# Fitting an antibody to a heavy-metal-associated domain

How can an antibody grip a surface that mixes greasy side chains, charges and bare backbone? Burying nonpolar atoms is favorable, but burying polar ones is costly unless they find partners. This is the problem posed by a site of helices, loops and strands on a heavy-metal-associated domain-containing protein from Bacteriovoracaceae. Nothing here is measured: every structure and outcome is predicted.

Target: MNKMVLVLSLIFSQSIFAAGKIDITVKGMVCSFCSQGITKKFKEEGVKDVKVDLTNHLVSLELADNQKLDNARIETILKDSGYGVEKIEIK

Starting antibody Fv: VH: EVQLVESGGGLVQPGGSLRLSCAASGFTVSGGGMHWVRQAPGKGLEWVASIYLFWDLTSYADSVKGRFTISADTSKNTAYLQMNSLRAEDTAVYYCARSFFGALEYWGQGTLVTVSS VL: DIQMTQSPSSLSASVGDRVTITCRASQSILLGLAWYQQKPGKAPKLLIYSASSLQSGVPSRFSGSRSGTDFTLTISSLQPEDFATYYCQQSWSERGTFGQGTKVEIK

Here is the predicted structure of the unmutated complex.
């Protein structure tokens, strides 16, 4: 019984160590200055890194360890910035 | 339903001041961008000012910079344009607009400002 | 500021005609362009955003396209309600400048 609990704990611990990556395809992100505003807001959420690709309308987030950032929160940040979400891909 | 209602236009003498209001419903002014666009009689559209509260960003046309101030009050869900040192060339219909997807999707009806002695 | 050079300033057309209006940006603005329709005494109405995306509720006879810094609004078959003034606006910079407008008149 104790050995099975220890094995499950180790398995879950290894899964928890993976840093999350999220790719967001954004609707209406067509301004030179919107990358700065979007980057600022995701950095305020505590993400480790933000990349904005205005050509492909893509926001790439690298989450901090143990950070959670669900799709509803991502959609709220982008809606409050004046943009839509076409697709969210968790990597 | 999104609505924008401008108020505060009227007749004012050169050098005077007016404050335009844009009451918003159907969205919060703290998100996206709020804009003022004017149109002088018989002329085209001229962008005047923008505010992105969420980003702490304001911008102004050169023709109004230093004289006009855009602001917003989230508790009243209202954007404002404070117009000081008014000139005859400021005579126009002033539209409030809300941007979404990088474009002015929603517009108010406009409020007329006439600057004349 | 980014200059938006719109042409023609006016045109005359008949119902059923194909109408083309152009707007040229003074620098690259990628897809940061919108088209608006305005009728006398009315606020402008958004037609096209992001250069080619049709706004909800706008008839499919309206379309937008881009080639480099040249942008085109096309009305495939002009209708009586389409006689209006049309404006482009760049939204690439925070100083969203308009073209001077194109008045579409009945021939």
């Amino acid at each position: 019984m104790n050995k099975m609990v220890l094995v499950l704990s180790l398995i879950f611990s290894q899964s928890i160590f993976a840093a999350g990556k999220i790719d967001i395809t954004v609707k209406g992100m067509v301004c030179s200055f919107c990358s700065q505003g979007i980057t600022k807001k995701f950095k305020e959420e505590g993400v480790k890194d933000v990349k904005v690709d205005l050509t492909n309308h893509l926001v790439s987030l690298e989450l901090a360890d143990n950070q959670k950032l669900d799709n509803a929160r991502i959609e709220t940040i982008l809606k409050d910035s004046g943009y839509g979400v076409e697709k969210i891909e968790i990597k | 339903e999104v609505q924008l209602v401008e108020s505060g236009g009227g007749l004012v003498q050169p050098g005077g001041s007016l404050r335009l209001s844009c009451a918003a419903s159907g969205f919060t002014v703290s998100g996206g961008g709020m804009h003022w666009v004017r149109q002088a009689p018989g002329k085209g559209l001229e962008w005047v000012a923008s505010i992105y509260l969420f980003w702490d960003l304001t911008s102004y046309a050169d023709s109004v910079k230093g004289r006009f101030t855009i602001s917003a009050d989230t508790s009243k869900n209202t954007a404002y344009l404070q117009m000081n040192s008014l000139r005859a060339e400021d005579t126009a219909v002033y539209y409030c607009a809300r941007s979404f997807f990088g474009a002015l999707e929603y517009w108010g009806q406009g409020t007329l400002v006439t600057v004349s002695s | 500021d980014i200059q938006m050079t719109q042409s023609p300033s006016s045109l005359s057309a008949s119902v059923g005609d194909r109408v083309t209006i152009t707007c040229r940006a003074s620098q690259s603005i990628l897809l940061g362009l919108a088209w608006y329709q305005q009728k006398p005494g009315k606020a402008p109405k958004l037609l096209i955003y992001s250069a080619s995306s049709l706004q909800s509720g706008v008839p499919s006879r309206f379309s937008g396209s881009r080639s480099g810094t040249d942008f085109t609004l096309t009305i495939s078959s002009l209708q009586p309600e389409d006689f209006a003034t049309y404006y482009c606006q760049q939204s690439w910079s925070e100083r969203g400048t308009f073209g001077q407008g194109t008045k579409v008149e009945i021939k």

Numbering is sequential along each chain. Binder residues are marked VH or VL, and unmarked residues are the target's.

## 1. VH 54 and VL 50

Following F to Y at VH position 54 and S to G at VL position 50, how does predicted binding compare with the starting design?

Result: It is better, and both mutations are kept. In CDR-H2, VH Y54 preserves the packing on target K41, I77, D80 and S81 and the backbone hydrogen bond to K41. VL G50 in CDR-L2 gives up a faint touch on G28, and VH D56 loses its salt bridge to K40. These contacts do not explain the gain.

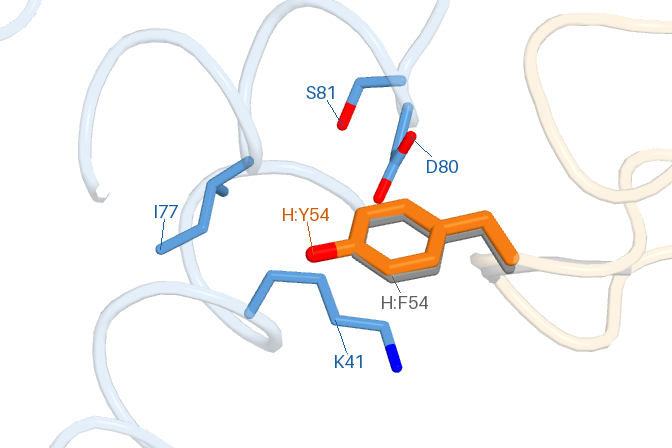
F to Y at VH position 54, old side chain gray and new orange, with target K41, I77, D80 and S81 in blue. Only one of the repeated predictions is pictured each time, with dashes for its possible hydrogen bonds; the text goes by what most predictions agree on, which may be fewer bonds.

## 2. VH 31 and VL 30

Is it correct that G to P at VH position 31 with L to I at VL position 30 is predicted to outperform the best design so far?

Result: Incorrect; it underperforms and is dropped. VH P31 in CDR-H1 presses on target D80, which glycine only grazed, while VL I30 in CDR-L1 loses a slight contact with L54. Proline's rigidity or isoleucine's branching may suit these loops poorly.

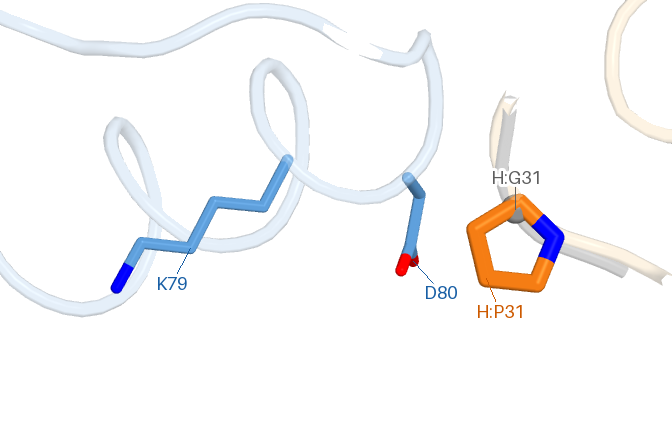
G to P at VH position 31, beside target K79 and D80.

## 3. VL 29 and 32

Is the mutant with I to V at VL position 29 and G to P at VL position 32 a stronger predicted binder than the best design so far?

Result: No, it is far weaker and is discarded. VL P32 packs more closely on target V30, while VL V29 loses its light contact there. Replacing flexible glycine with proline may distort CDR-L1.

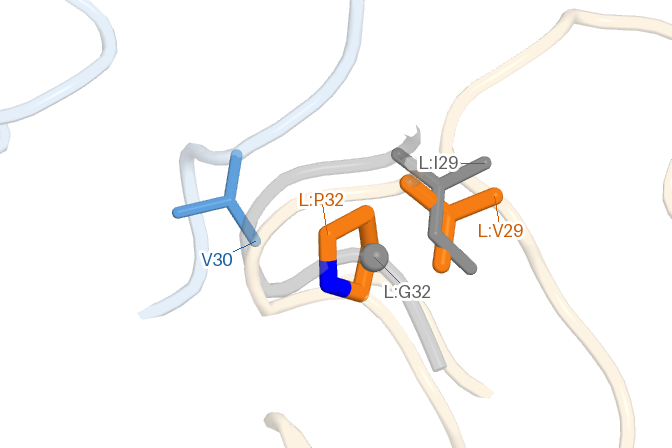
I to V at VL position 29 and G to P at VL position 32, near target V30.

## 4. VH 32 and 54, VL 94

Do G to Y at VH position 32, Y to G at VH position 54 and E to Y at VL position 94 hurt predicted binding?

Result: Yes, severely, so none is kept. No reliable pose emerges. Previously, VH G32 bonded backbone to backbone with target D80, VH Y54 lay against two helices, and VL E94 in CDR-L3 touched F33. Any of these could be disrupted.

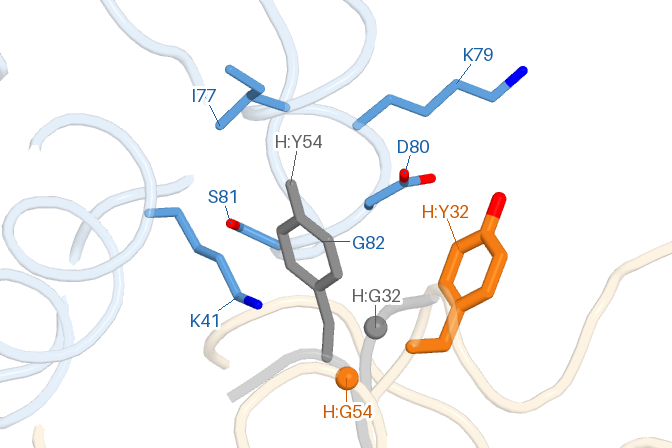
G to Y at VH position 32 and Y to G at VH position 54, overlaid on the earlier pose near target K41, I77, D80 and S81.

## 5. VH 54 and 100, VL 92

Should Y to K at VH position 54, F to Y at VH position 100 and W to D at VL position 92 bind worse than the best design so far?

Result: Yes, the prediction is far worse, and the mutant is dropped. Its placement is uncertain. VL W92 had covered target V30, C31, S32 and L54, and VH F100 in CDR-H3 had met K79 and G82. Exchanging the rings at VH 54 and VL 92 for charges plausibly sacrifices nonpolar packing.

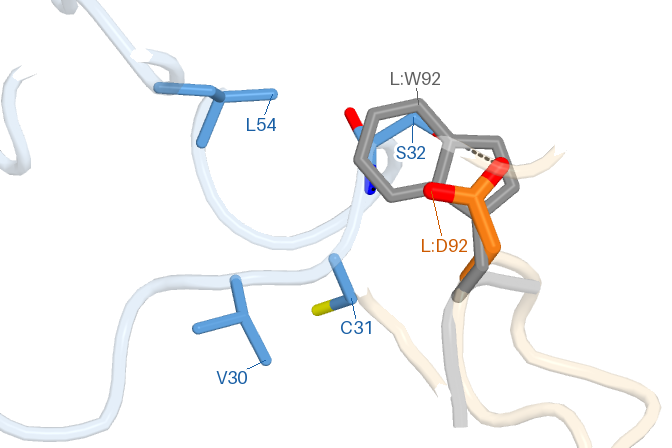
W to D at VL position 92, with target V30, C31, S32 and L54.

## 6. VH 30 and 54

Do S to L at VH position 30 and Y to R at VH position 54 tighten or loosen the modelled complex?

Result: They loosen it greatly and are rejected. The model finds no dependable arrangement. VH S30 in CDR-H1 only brushed target D80, so losing the well-packed tyrosine seems the likelier cause, perhaps compounded by arginine's charge near K41.

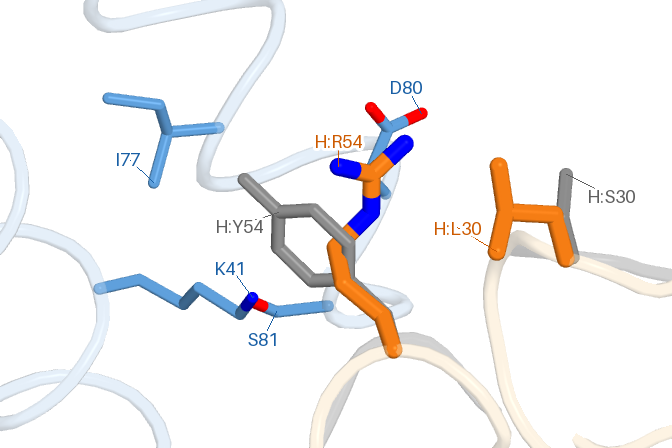
S to L at VH position 30 and Y to R at VH position 54, overlaid on the earlier pose by target K41, I77, D80 and S81.

## 7. VH 100 and 101, VL 91

Following F to W at VH position 100, F to L at VH position 101 and S to Y at VL position 91, how does predicted binding compare with the best design so far?

Result: It is better, and all three carry forward. The broader VH W100 adds target Y83 to its contacts with K79 and G82. VH L101 trades G84 for G28, keeping K27, Y83 and the backbone bond to G82. In CDR-L3, VL Y91 packs on V30, which serine only skimmed. Fuller coverage of the target's loops may explain the shared gain.

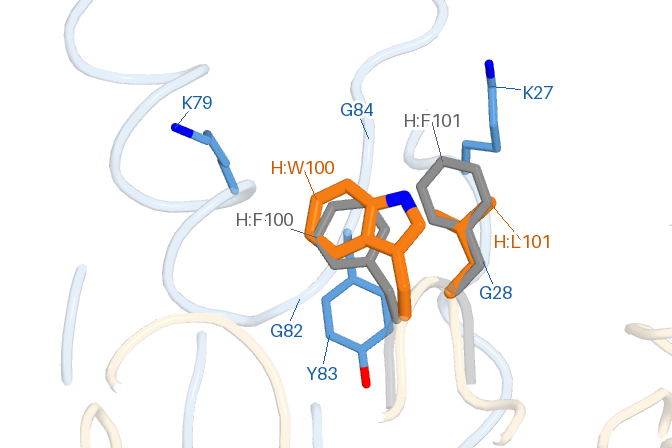
F to W at VH position 100 and F to L at VH position 101, among target K27, G28, K79, G82, Y83 and G84.

## 8. VH 56 and VL 30

Is it correct that D to E at VH position 56 with L to F at VL position 30 is predicted to outperform the best design so far?

Result: Correct; it does, and both are kept. Where leucine packed on target L54 alone, VL F30 also reaches V30 and H57, probably burying more nonpolar surface. VH E56 merely grazes K40. The gain comes despite VH L57 leaving F33 and VL W92 losing one hydrogen bond to S32.

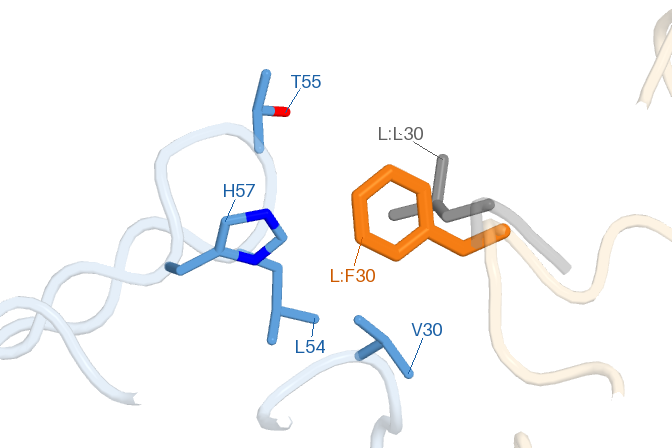
L to F at VL position 30, with target V30, L54, T55 and H57.

## 9. VH 52 and VL 91

Is the mutant with Y to N at VH position 52 and Y to M at VL position 91 a stronger predicted binder than the best design so far?

Result: No, it is far weaker and is set aside. VH N52 in CDR-H2 loses the packing on target F33, and VL M91 only brushes V30. VL F30 also slips off V30 and L54, suggesting that the lost rings support neighboring contacts.

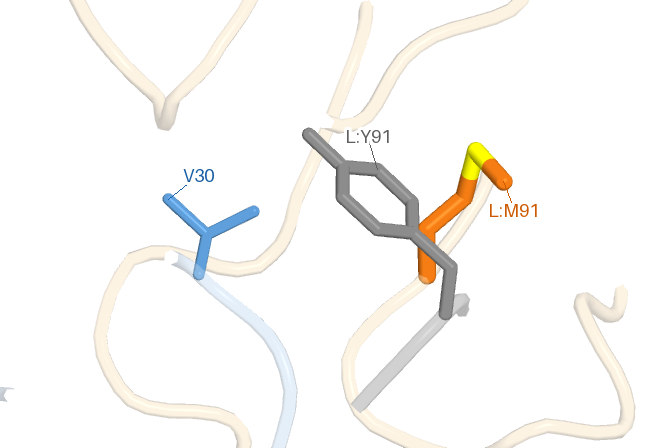
Y to M at VL position 91, near target V30.

## 10. VH 52, VL 30 and 31

Do Y to V at VH position 52, F to H at VL position 30 and L to Q at VL position 31 hurt predicted binding?

Result: Yes, badly, and they are dropped. VH V52, perhaps too short, leaves target F33. VL H30 holds no lasting contact, and VL Q31 only grazes V30, where leucine packed. This greasy patch probably disfavors polar replacements.

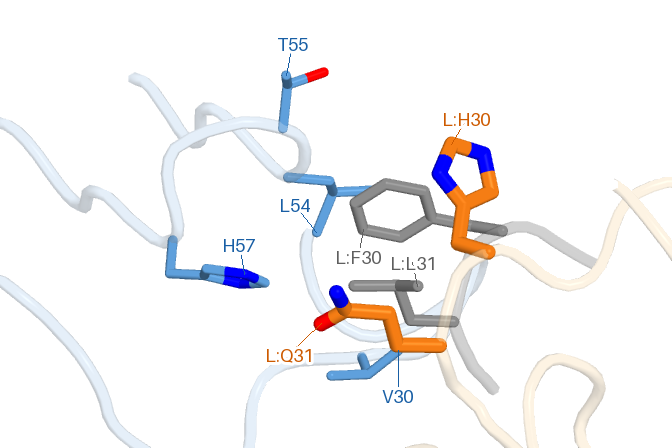
F to H at VL position 30 and L to Q at VL position 31, by target V30, L54 and H57.

## 11. VH 56 and 101

Should E to D at VH position 56 with L to Q at VH position 101 bind worse than the best design so far?

Result: No, the prediction is about the same, so the best design stays. VH D56 loses a marginal touch on target K40. VH Q101 keeps the G82 backbone bond and adds a hydrogen bond to G84's backbone, possibly offsetting lost packing on G28.

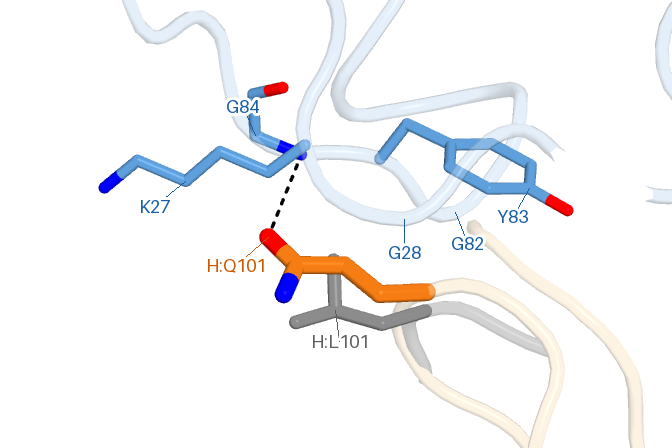
L to Q at VH position 101, with target K27, G28, G82, Y83 and G84.

## 12. VH 31, 54 and 101

Do G to R at VH position 31, Y to R at VH position 54 and L to Y at VH position 101 tighten or loosen the modelled complex?

Result: They loosen it sharply and are discarded. No trustworthy pose remains. VH 101 has already accommodated phenylalanine against target K27 and Y83, so suspicion falls more on the arginines, especially the one replacing VH Y54.

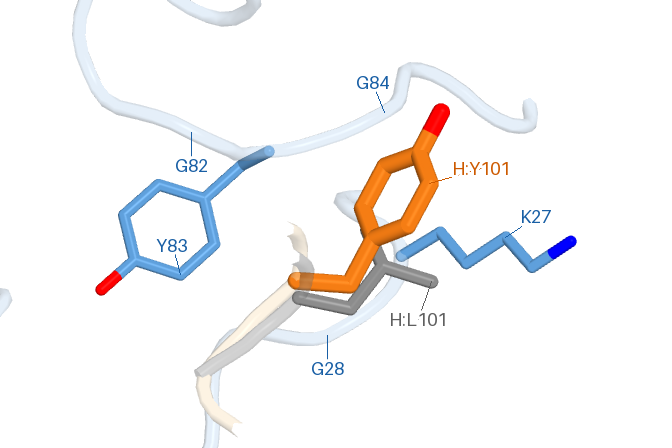
L to Y at VH position 101, near target K27, G28, G82 and Y83.

## 13. VH 31 and 54

Following G to R at VH position 31 and Y to E at VH position 54, how does predicted binding compare with the best design so far?

Result: It is far worse, and neither is kept. The pose is unresolved. Although glutamate could in principle pair with target K41, it would sit near D80 and offers I77 little nonpolar surface. VH R31 may also contribute.

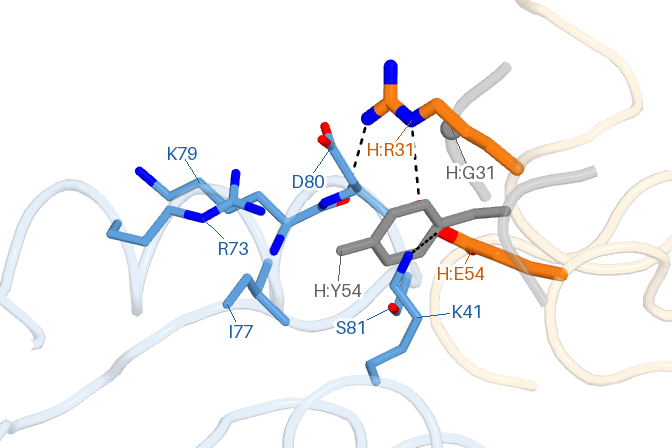
G to R at VH position 31 and Y to E at VH position 54, near target K41, I77, D80 and S81.

## 14. VH 54 and 102, VL 91

Is it correct that Y to Q at VH position 54, G to W at VH position 102 and Y to L at VL position 91 are predicted to outperform the best design so far?

Result: Incorrect; the mutant falls far short and is dropped. VH W102 in CDR-H3 gains packing on target V30, C31, F33 and Y83. However, VH Q54 loses I77 and D80, VL L91 only skims V30, and VH W55 loses hydrogen bonds to K40 and S81. The added bulk may unseat established contacts.

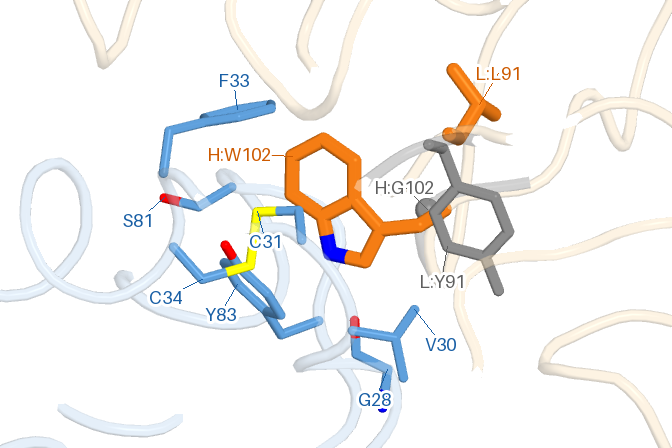
G to W at VH position 102 and Y to L at VL position 91, among target V30, C31, F33 and Y83.

## 15. VH 100 and VL 91

Is the mutant with W to M at VH position 100 and Y to M at VL position 91 a stronger predicted binder than the best design so far?

Result: No, it is far weaker and is rejected. VH M100 retains target G82 but loses K79 and Y83, while VL M91 and VL F30 no longer pack on V30. Flexible methionine seems a poor substitute for a broad ring.

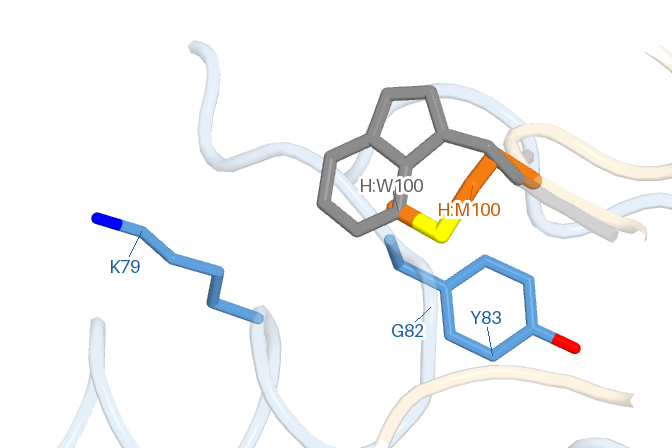
W to M at VH position 100, beside target K79, G82 and Y83.

## The overall best design

Mutant 8, which includes the mutations of mutants 1 and 7, is predicted to bind far better than the start, with a confidently modelled interface.

Final sequence: VH: EVQLVESGGGLVQPGGSLRLSCAASGFTVSGGGMHWVRQAPGKGLEWVASIYLYWELTSYADSVKGRFTISADTSKNTAYLQMNSLRAEDTAVYYCARSWLGALEYWGQGTLVTVSS VL: DIQMTQSPSSLSASVGDRVTITCRASQSIFLGLAWYQQKPGKAPKLLIYGASSLQSGVPSRFSGSRSGTDFTLTISSLQPEDFATYYCQQYWSERGTFGQGTKVEIK

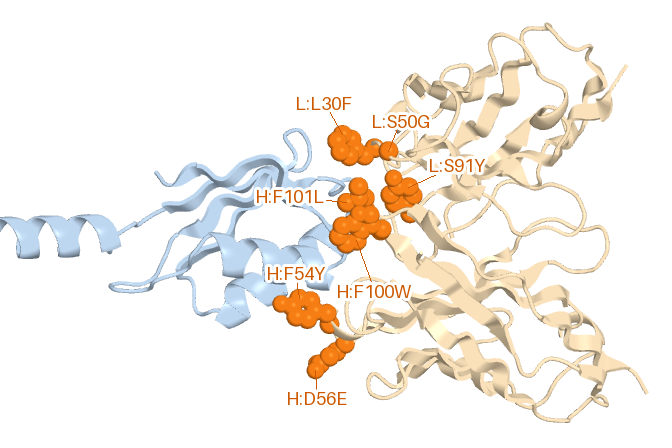
The final complex, target pale blue and binder pale orange, with side chains changed from the start as orange spheres.

## What does this target want?

The predictions favor aromatic side chains in CDR-H2: VH Y52 on target F33, VH Y54 against K41, I77, D80 and S81, and the unvaried VH W55 across F33, C34, G37 and Y83. They also favor VH W100 over K79, G82 and Y83, and nonpolar cover for target V30 from VL F30, L31, Y91 and W92.

Backbone hydrogen bonds join VH G32 to target D80, VH 101 to G82 and VL W92 to S32. VH 101 appears to accept leucine, phenylalanine or glutamine, and a salt bridge from VH 56 seems dispensable.

The predictions disfavor non-aromatic residues at VH 52 and 54, methionine or leucine at VL 91, polar replacements facing V30, and the prolines tried in CDR-H1 and CDR-L1. Since every mutant combines mutations, these preferences for individual positions remain inferences.